# Side-chain changes in a minibinder against a Sphingomonadales protein-tyrosine-phosphatase

The target is a protein-tyrosine-phosphatase from Sphingomonadales.

Target sequence: MIRRHFGTFRGLVRLALSYPQMFLGLSTGRSFDPACVRRLVFVCQGNICRSAFAEAVARRAGLRAVSVGLSTTPGRPAHPPAIAAAHALGHDLHAHRATDLADYQPQPGDLLLVMEVRQLARLAADPRLRDVPRTLLGRWTRPMTPHLHDPYGLDEEYMAQCLTRIERAVARIAVSLPGARLS

Starting binder sequence: HHHHFDDEDLAFYLEILRLIFAYNDDDADDADGRFEEFRRVFPDFSDDEFRLYRLLRRLARHLHHHHHHHHHL

In silico complex, binder last:
Amino acid sequence: MIRRHFGTFRGLVRLALSYPQMFLGLSTGRSFDPACVRRLVFVCQGNICRSAFAEAVARRAGLRAVSVGLSTTPGRPAHPPAIAAAHALGHDLHAHRATDLADYQPQPGDLLLVMEVRQLARLAADPRLRDVPRTLLGRWTRPMTPHLHDPYGLDEEYMAQCLTRIERAVARIAVSLPGARLS
Amino acid sequence: HHHHFDDEDLAFYLEILRLIFAYNDDDADDADGRFEEFRRVFPDFSDDEFRLYRLLRRLARHLHHHHHHHHHL
């Protein structure tokens, strides 16, 4: 039950905490005008599972999207279990190459979309990103999961569940943030 | 066009609370030894996160006891 749906007990606890953190303003998100969003920037730790998949889904849906890792080796391919899980959902990650946050170049209209509450704090601490809007991708998952626990090294059932949640979130973003659509 | 939670979503959120309660298998309110062991196992949680976890734990326990009282015959 916990392993399949939440990855680990730590992931379950982080998810449970994420609801009051998000709804009571205890996170370091930065407000934004949805009408001003022009490009989606998906952020996870390594940019080889969660954010790599989010970018692929978003681009296939006709959205302007890039992805970055908070700490990764530039050029790393997507993680093979993530490639397999993405393929089962109809998406191809073979062309993905990781981008480190140090190489990310902010543009007007960027929205940073993180997987975990603590990743917002990490971005808030970076002076280059102080004025860049940021929030949780899990605001758009169904049911809402503000914490999207890292599937790296976990079993294939949790990987599939995590990517399915991300796919649904990106589909809902395509409706709610139309300024990010390619014109 | 509505941001709403259906009954399936509510069941998902309540299941999270149930799992946190059941996983620890601890009915004591503030059993110092159990909470201190949690802090040692998860040292990357901030003090605020631990306080919030203790609050969630008490809420889950309260809902569990309230639910059992209402459903006993």

All structures and binding outcomes described here come from computation, and none has been measured.

## 1. F5M

Grafting F5M onto the starting design, the first incumbent, leaves its predicted grip on the target about the same. Binder F5 lies in the N-terminal loop and only grazes target R142, while methionine finds no steady partner. The ring apparently contributes little in this pose, and the incumbent stays.

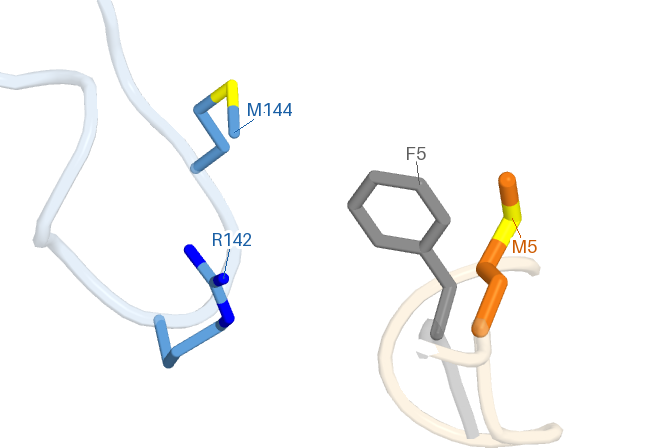
Binder change F5M near target R142 and M144, with the old side chain in gray, the new one in orange and target residues in blue. The close-ups each come from a single predicted structure, whose polar contacts are dashed; the discussion ignores those that don't recur across predictions.

## 2. F5P

The predicted effect of F5P on binding, judged against the incumbent, is neutral. Proline also gives up the glancing contact with target R142, while the backbone of binder V41 gains a hydrogen bond to target R10. The loop seems to tolerate even a residue that restricts its backbone, but the change is not kept.

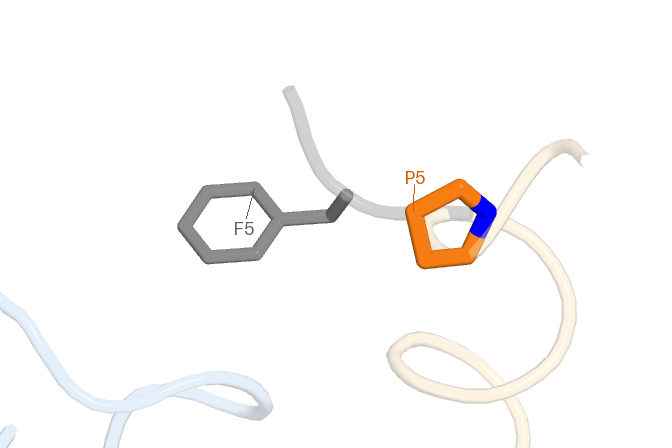
Binder change F5P, with the old binder laid onto the new pose and no target residue close enough to draw.

## 3. F5Q/F12I

The computed reading of F5Q/F12I is a probable loss in affinity. The mutant cannot be placed reliably on the target. In the incumbent, F12 on the first helix rests against target F6, P143 and T145, a surface that the smaller, branched isoleucine may cover poorly. The tolerance of position 5 casts suspicion on F12I, although neither change is tested alone.

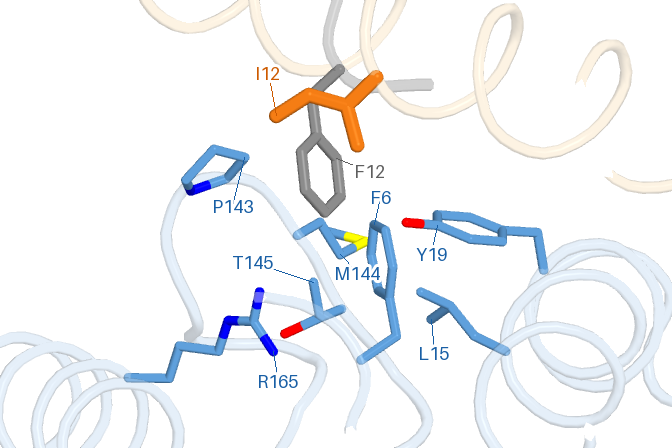
Binder change F12I among target F6, L15, Y19, P143, M144, T145 and R165.

## 4. I16F/D44Y

The I16F/D44Y pair is predicted to hurt binding severely. No trustworthy bound arrangement emerges. Binder I16, on the first helix, normally sits among target F6, L12, L15, A16 and Y19, where a rigid ring may be too bulky. Binder D44, in the loop before the third helix, forms salt bridges with target R10, R14 and R118, which uncharged tyrosine cannot replace. Either change could account for the loss.

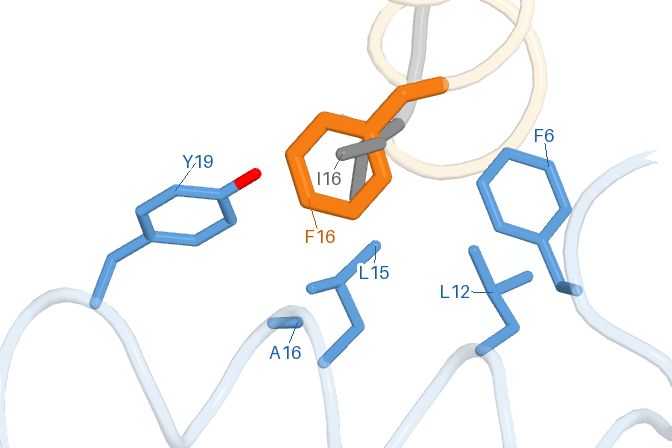
Binder change I16F among target F6, L12, L15, A16 and Y19.

## 5. F42M/Y53K

If F42M/Y53K is introduced, the predicted verdict for binding is strong impairment. The mutant's position on the target becomes uncertain. Binder loop residue F42 had lain against target F9 and R10, and Y53 on the third helix against target V13. Lysine would bring a positive charge to a nonpolar contact on an arginine-rich face. That is a plausible cost, but it cannot be separated from the effect of methionine.

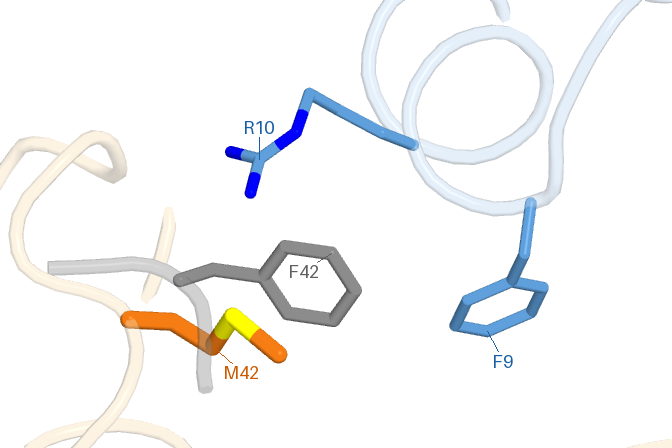
Binder change F42M beside target F9 and R10, with the mutant laid onto the earlier design's pose.

## 6. I16V

Grafting I16V onto the incumbent leaves its modelled grip essentially unchanged. Valine, one carbon shorter, still meets target F6, L12 and A16 but no longer reaches L15 or Y19. The remaining hydrophobic packing appears sufficient, though with no gain the binder keeps I16.

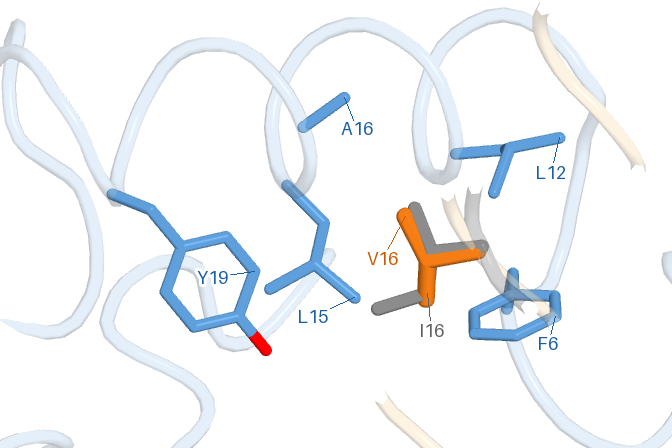
Binder change I16V among target F6, L12, L15, A16 and Y19.

## 7. F42H/L56I

The predicted effect of F42H/L56I, judged against the incumbent, is an improvement in binding. Binder H42 keeps the contact with target R10 and lets go of F9. On the third helix, I56 touches target L17 as well as A16, which leucine already reached. A more polar ring may suit the arginine's surroundings, or the branched side chain may fit the target helix better; this mutant cannot distinguish the two. Both changes pass into the new incumbent.

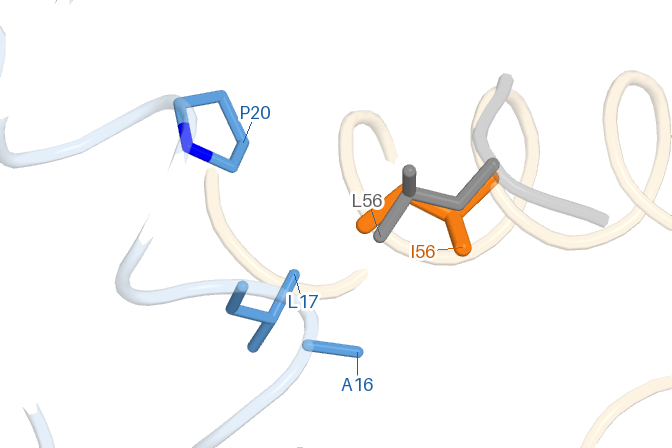
Binder change L56I near target A16, L17 and P20.

## 8. F45Q

For F45Q, the computed reading is probably a large loss in affinity. The mutant has no dependable docked pose. In the incumbent, the ring of loop residue F45 spreads across target R10, V13, R14 and L17. Arginine stems offer nonpolar surface alongside valine and leucine, and polar glutamine is presumably a poor cover for this patch. As the only change made, it identifies F45 as a likely anchor.

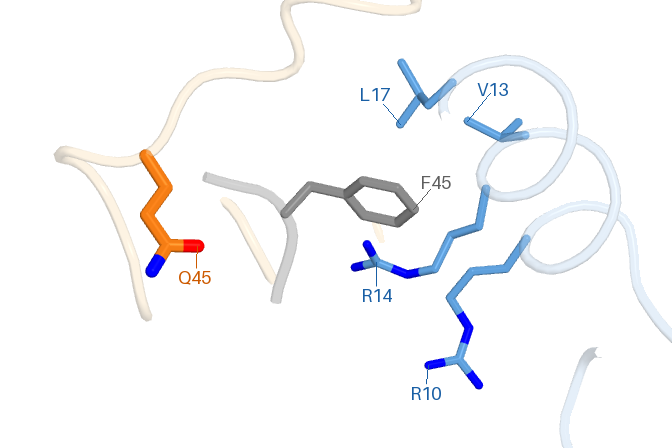
Binder change F45Q near target R10, V13, R14 and L17, with the mutant laid onto the earlier design's pose.

## 9. D9W/D44K

The D9W/D44K pair is expected to hurt binding greatly. Again, the complex cannot be modelled with confidence. Binder D9, on the first helix, had paired with target R142 and touched P143, while D44 had paired with target R10, R14 and R118. Tryptophan removes one negative charge and lysine reverses the other, probably creating repulsion. Both mutants lacking D44 fare badly, but each carries a second change.

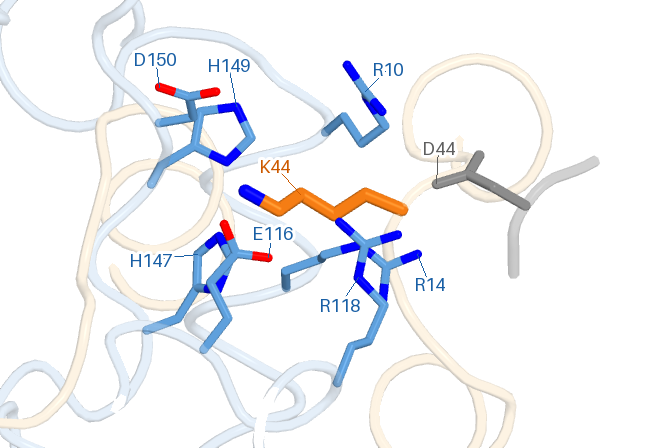
Binder change D44K near target R10, R14, E116, R118, H147, H149 and D150, with the mutant laid onto the earlier design's pose.

## 10. Y13F

If Y13F is introduced, the predicted verdict for binding is a large improvement. Binder Y13, on the first helix, had contacted target Y19 and P143 and hydrogen-bonded to the backbone of M144. Phenylalanine retains only the contact with Y19.

The gains appear elsewhere: binder H3 forms a hydrogen bond to target R172, and binder F5 settles against target Y19 and F23. Meanwhile, binder D9, L19 and I56 lose contact with target P143, I2 and A16, respectively. Removing the hydroxyl may free the binder's N-terminal segment to seat more favorably, which would be worth more than the original hydrogen bond. Y13F joins the incumbent.

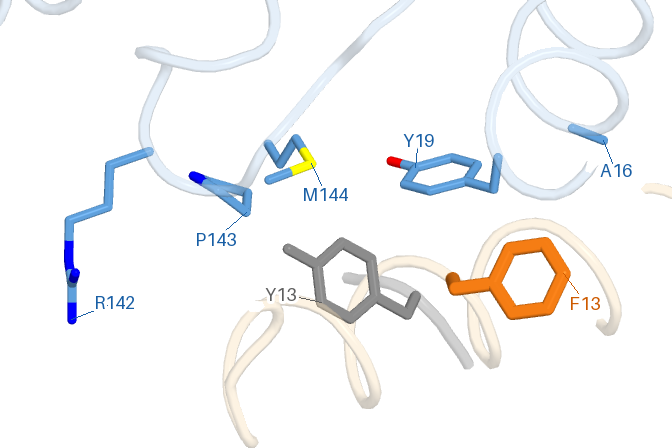
Binder change Y13F near target A16, Y19, R142, P143 and M144.

## 11. F12Y/H68F

Grafting F12Y/H68F onto the incumbent makes little difference to its predicted grip. Binder Y12 preserves the packing against target F6, P143 and T145, loses L15 and adds a hydrogen bond to R165. Position 68, late in the third helix, makes no lasting target contact with either side chain. The new hydrogen bond brings no evident benefit, and neither change is retained.

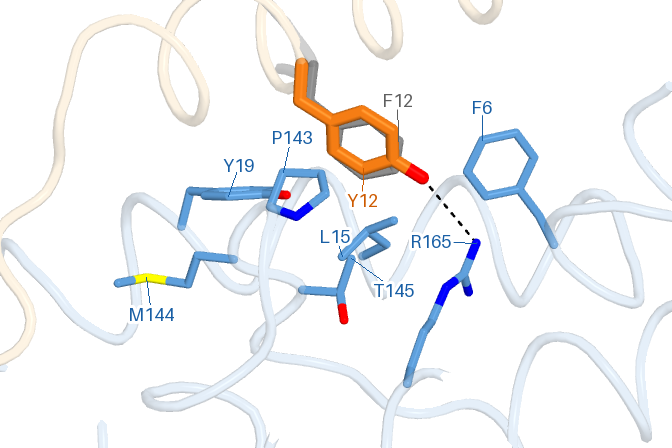
Binder change F12Y, from the F12Y/H68F mutant, among target F6, L15, Y19, P143, M144, T145 and R165.

## 12. I16L

Judged against the incumbent, the computed effect of I16L on binding is neutral. Leucine keeps the contacts with target L12, L15, A16 and Y19 and adds F6. Binder F13 gains target A16, but binder F12 loses target F6 and binder F45 loses target L17. Packing thus seems to be redistributed without net gain, and I16 stays. Together with valine, leucine suggests that this site accepts several aliphatic shapes.

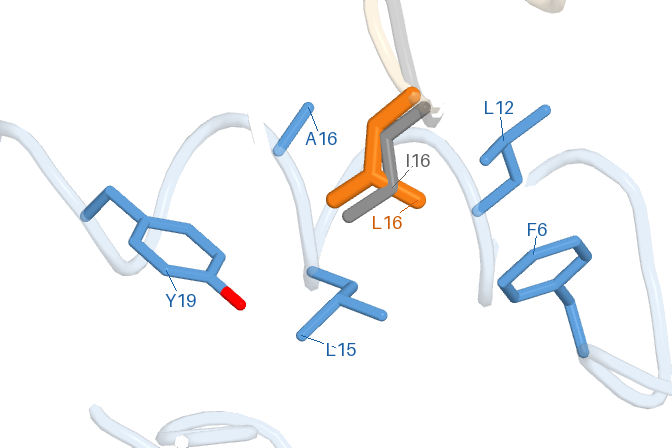
Binder change I16L among target F6, L12, L15, A16 and Y19.

## 13. E49K

The modelled reading of E49K is a probable steep loss in affinity. Binder E49, on the third helix, had formed a salt bridge with target R14 and leaned on L17, whereas lysine holds no steady contact. The pose shifts: binder F38, on the second helix, leaves target F9 and V13, and binder I20 takes them up. Reversing the charge beside R14 probably turns attraction into repulsion and unsettles the wider interface.

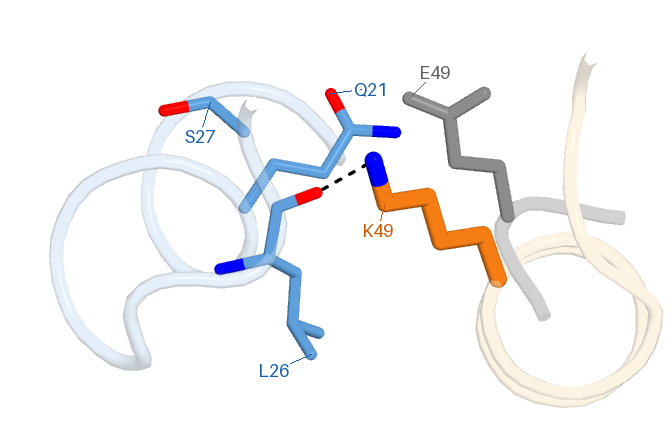
Binder change E49K near target Q21, L26 and S27, with the old binder laid onto the new pose.

## 14. F12Y/H72F

The F12Y/H72F pair is predicted to be neutral for binding. Binder Y12 again trades target L15 for a hydrogen bond to R165, and binder D9 picks up a contact with target M144. Position 72, in the C-terminal tail, does not engage the target as either residue, so its new ring has no evident partner. The incumbent is unchanged.

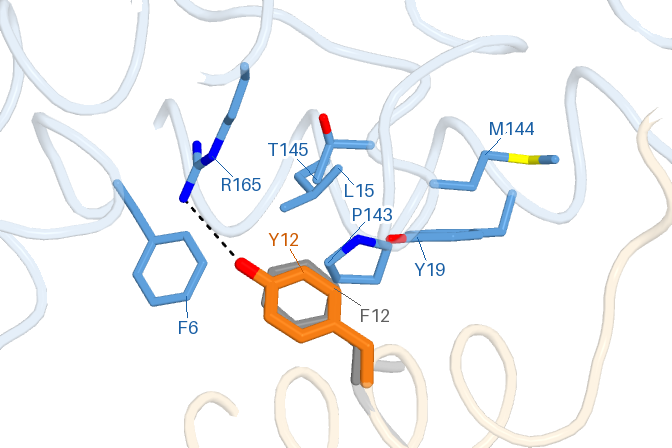
Binder change F12Y, from the F12Y/H72F mutant, among target F6, L15, Y19, P143, M144, T145 and R165.

## 15. H42F

If H42F is introduced, the expected verdict for binding is impairment. Restoring the original phenylalanine recovers the contact with target F9 and keeps R10, while binder F12 loses target L15. The contacts alone do not clearly explain the decline. This reversal does isolate position 42, however, and suggests that histidine contributed to the earlier gain from F42H/L56I. H42 stays.

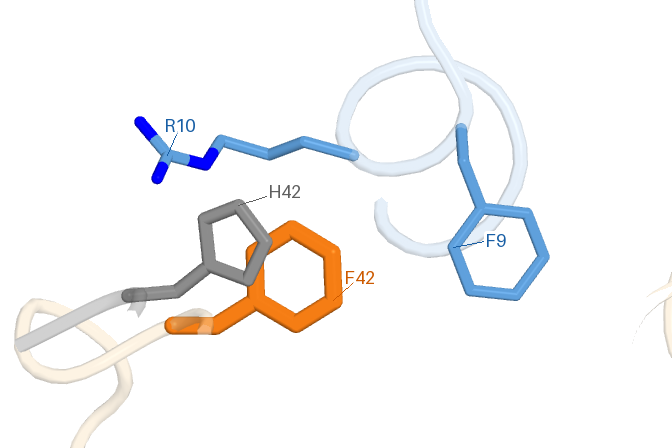
Binder change H42F beside target F9 and R10.

## 16. F12Y

Grafting F12Y alone onto the incumbent leaves its predicted grip much as it was. The ring still lies against target F6, P143 and T145 and loses L15, but here no hydrogen bond to R165 appears. With or without that bond the outcome is similar, which suggests that the shared aromatic ring does the work. The binder keeps F12.

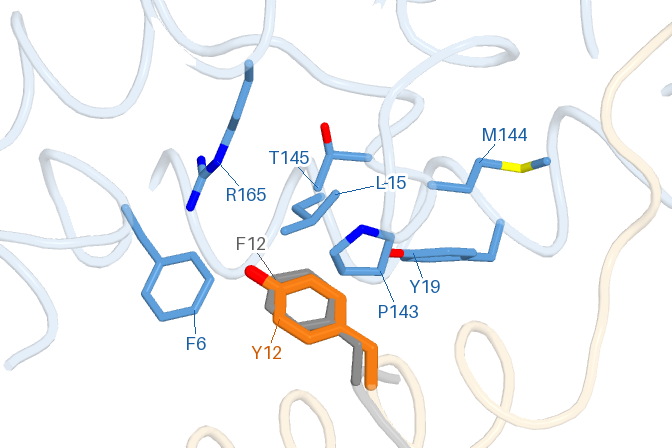
The single binder change F12Y among target F6, L15, Y19, P143, M144, T145 and R165.

## 17. H70Y

The effect of H70Y on modelled binding, relative to the incumbent, is neutral. Near the end of the binder's third helix, neither histidine nor tyrosine maintains contact with the target. The larger ring apparently has nothing to bind and is not adopted.

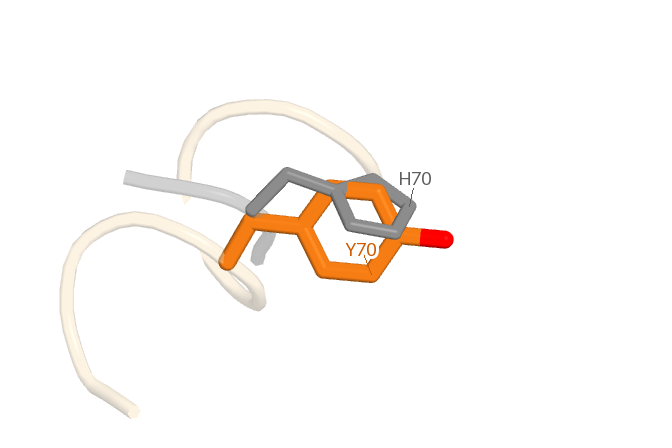
Binder change H70Y, with no target residue close enough to draw.

## 18. H72F/L73Q

For H72F/L73Q, the computed reading is probably no real difference in affinity. These tail residues of the binder lack steady target contacts before and after the changes. Altering their polarity therefore seems immaterial to the interface, and the incumbent stands.

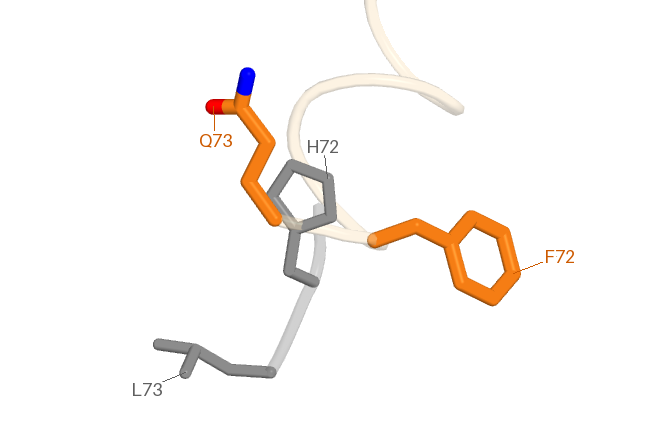
Binder changes H72F/L73Q, with no target residue close enough to draw.

## The best design and what the target favors

The best design carries Y13F/F42H/L56I. It has a confidently modelled interface and is predicted to bind far better than the starting design.

Final binder sequence: HHHHFDDEDLAFFLEILRLIFAYNDDDADDADGRFEEFRRVHPDFSDDEFRLYRLIRRLARHLHHHHHHHHHL

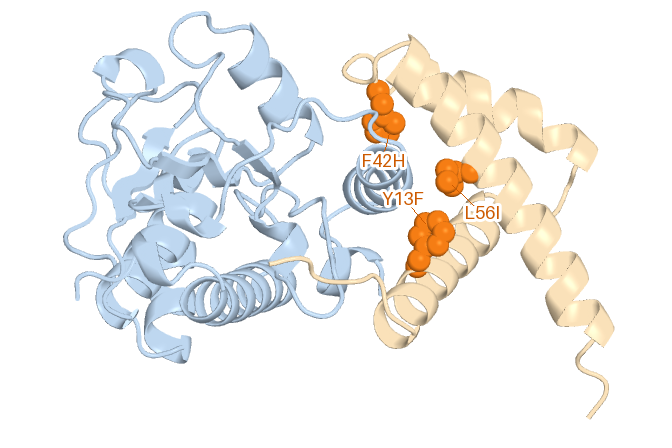
The whole final complex, with the target in pale blue, the binder in pale orange and the side chains that differ from the start as orange spheres.

The predictions favor a binder that covers the target's hydrophobic N-terminal helical surface and meets the surrounding arginines with acidic residues. On the binder's first helix, they favor an aromatic ring at 12 against target F6, P143 and T145, phenylalanine over tyrosine at 13 against target Y19, and an aliphatic side chain at 16. Further along the binder, F45 over target V13 and L17 and E49 beside target R14 have the clearest support, and histidine is preferred to phenylalanine at 42. Binder D9, D44 and Y53 are prudent to keep, although the evidence comes only from paired changes, and the value of I56 on its own remains unknown.

The changes to avoid are those that put positive charge near the target's arginines or replace the ring at 45 with a polar side chain such as glutamine. Changes to the binder's C-terminal end offer no predicted benefit, and an added hydrogen bond or contact does not by itself signal tighter predicted binding.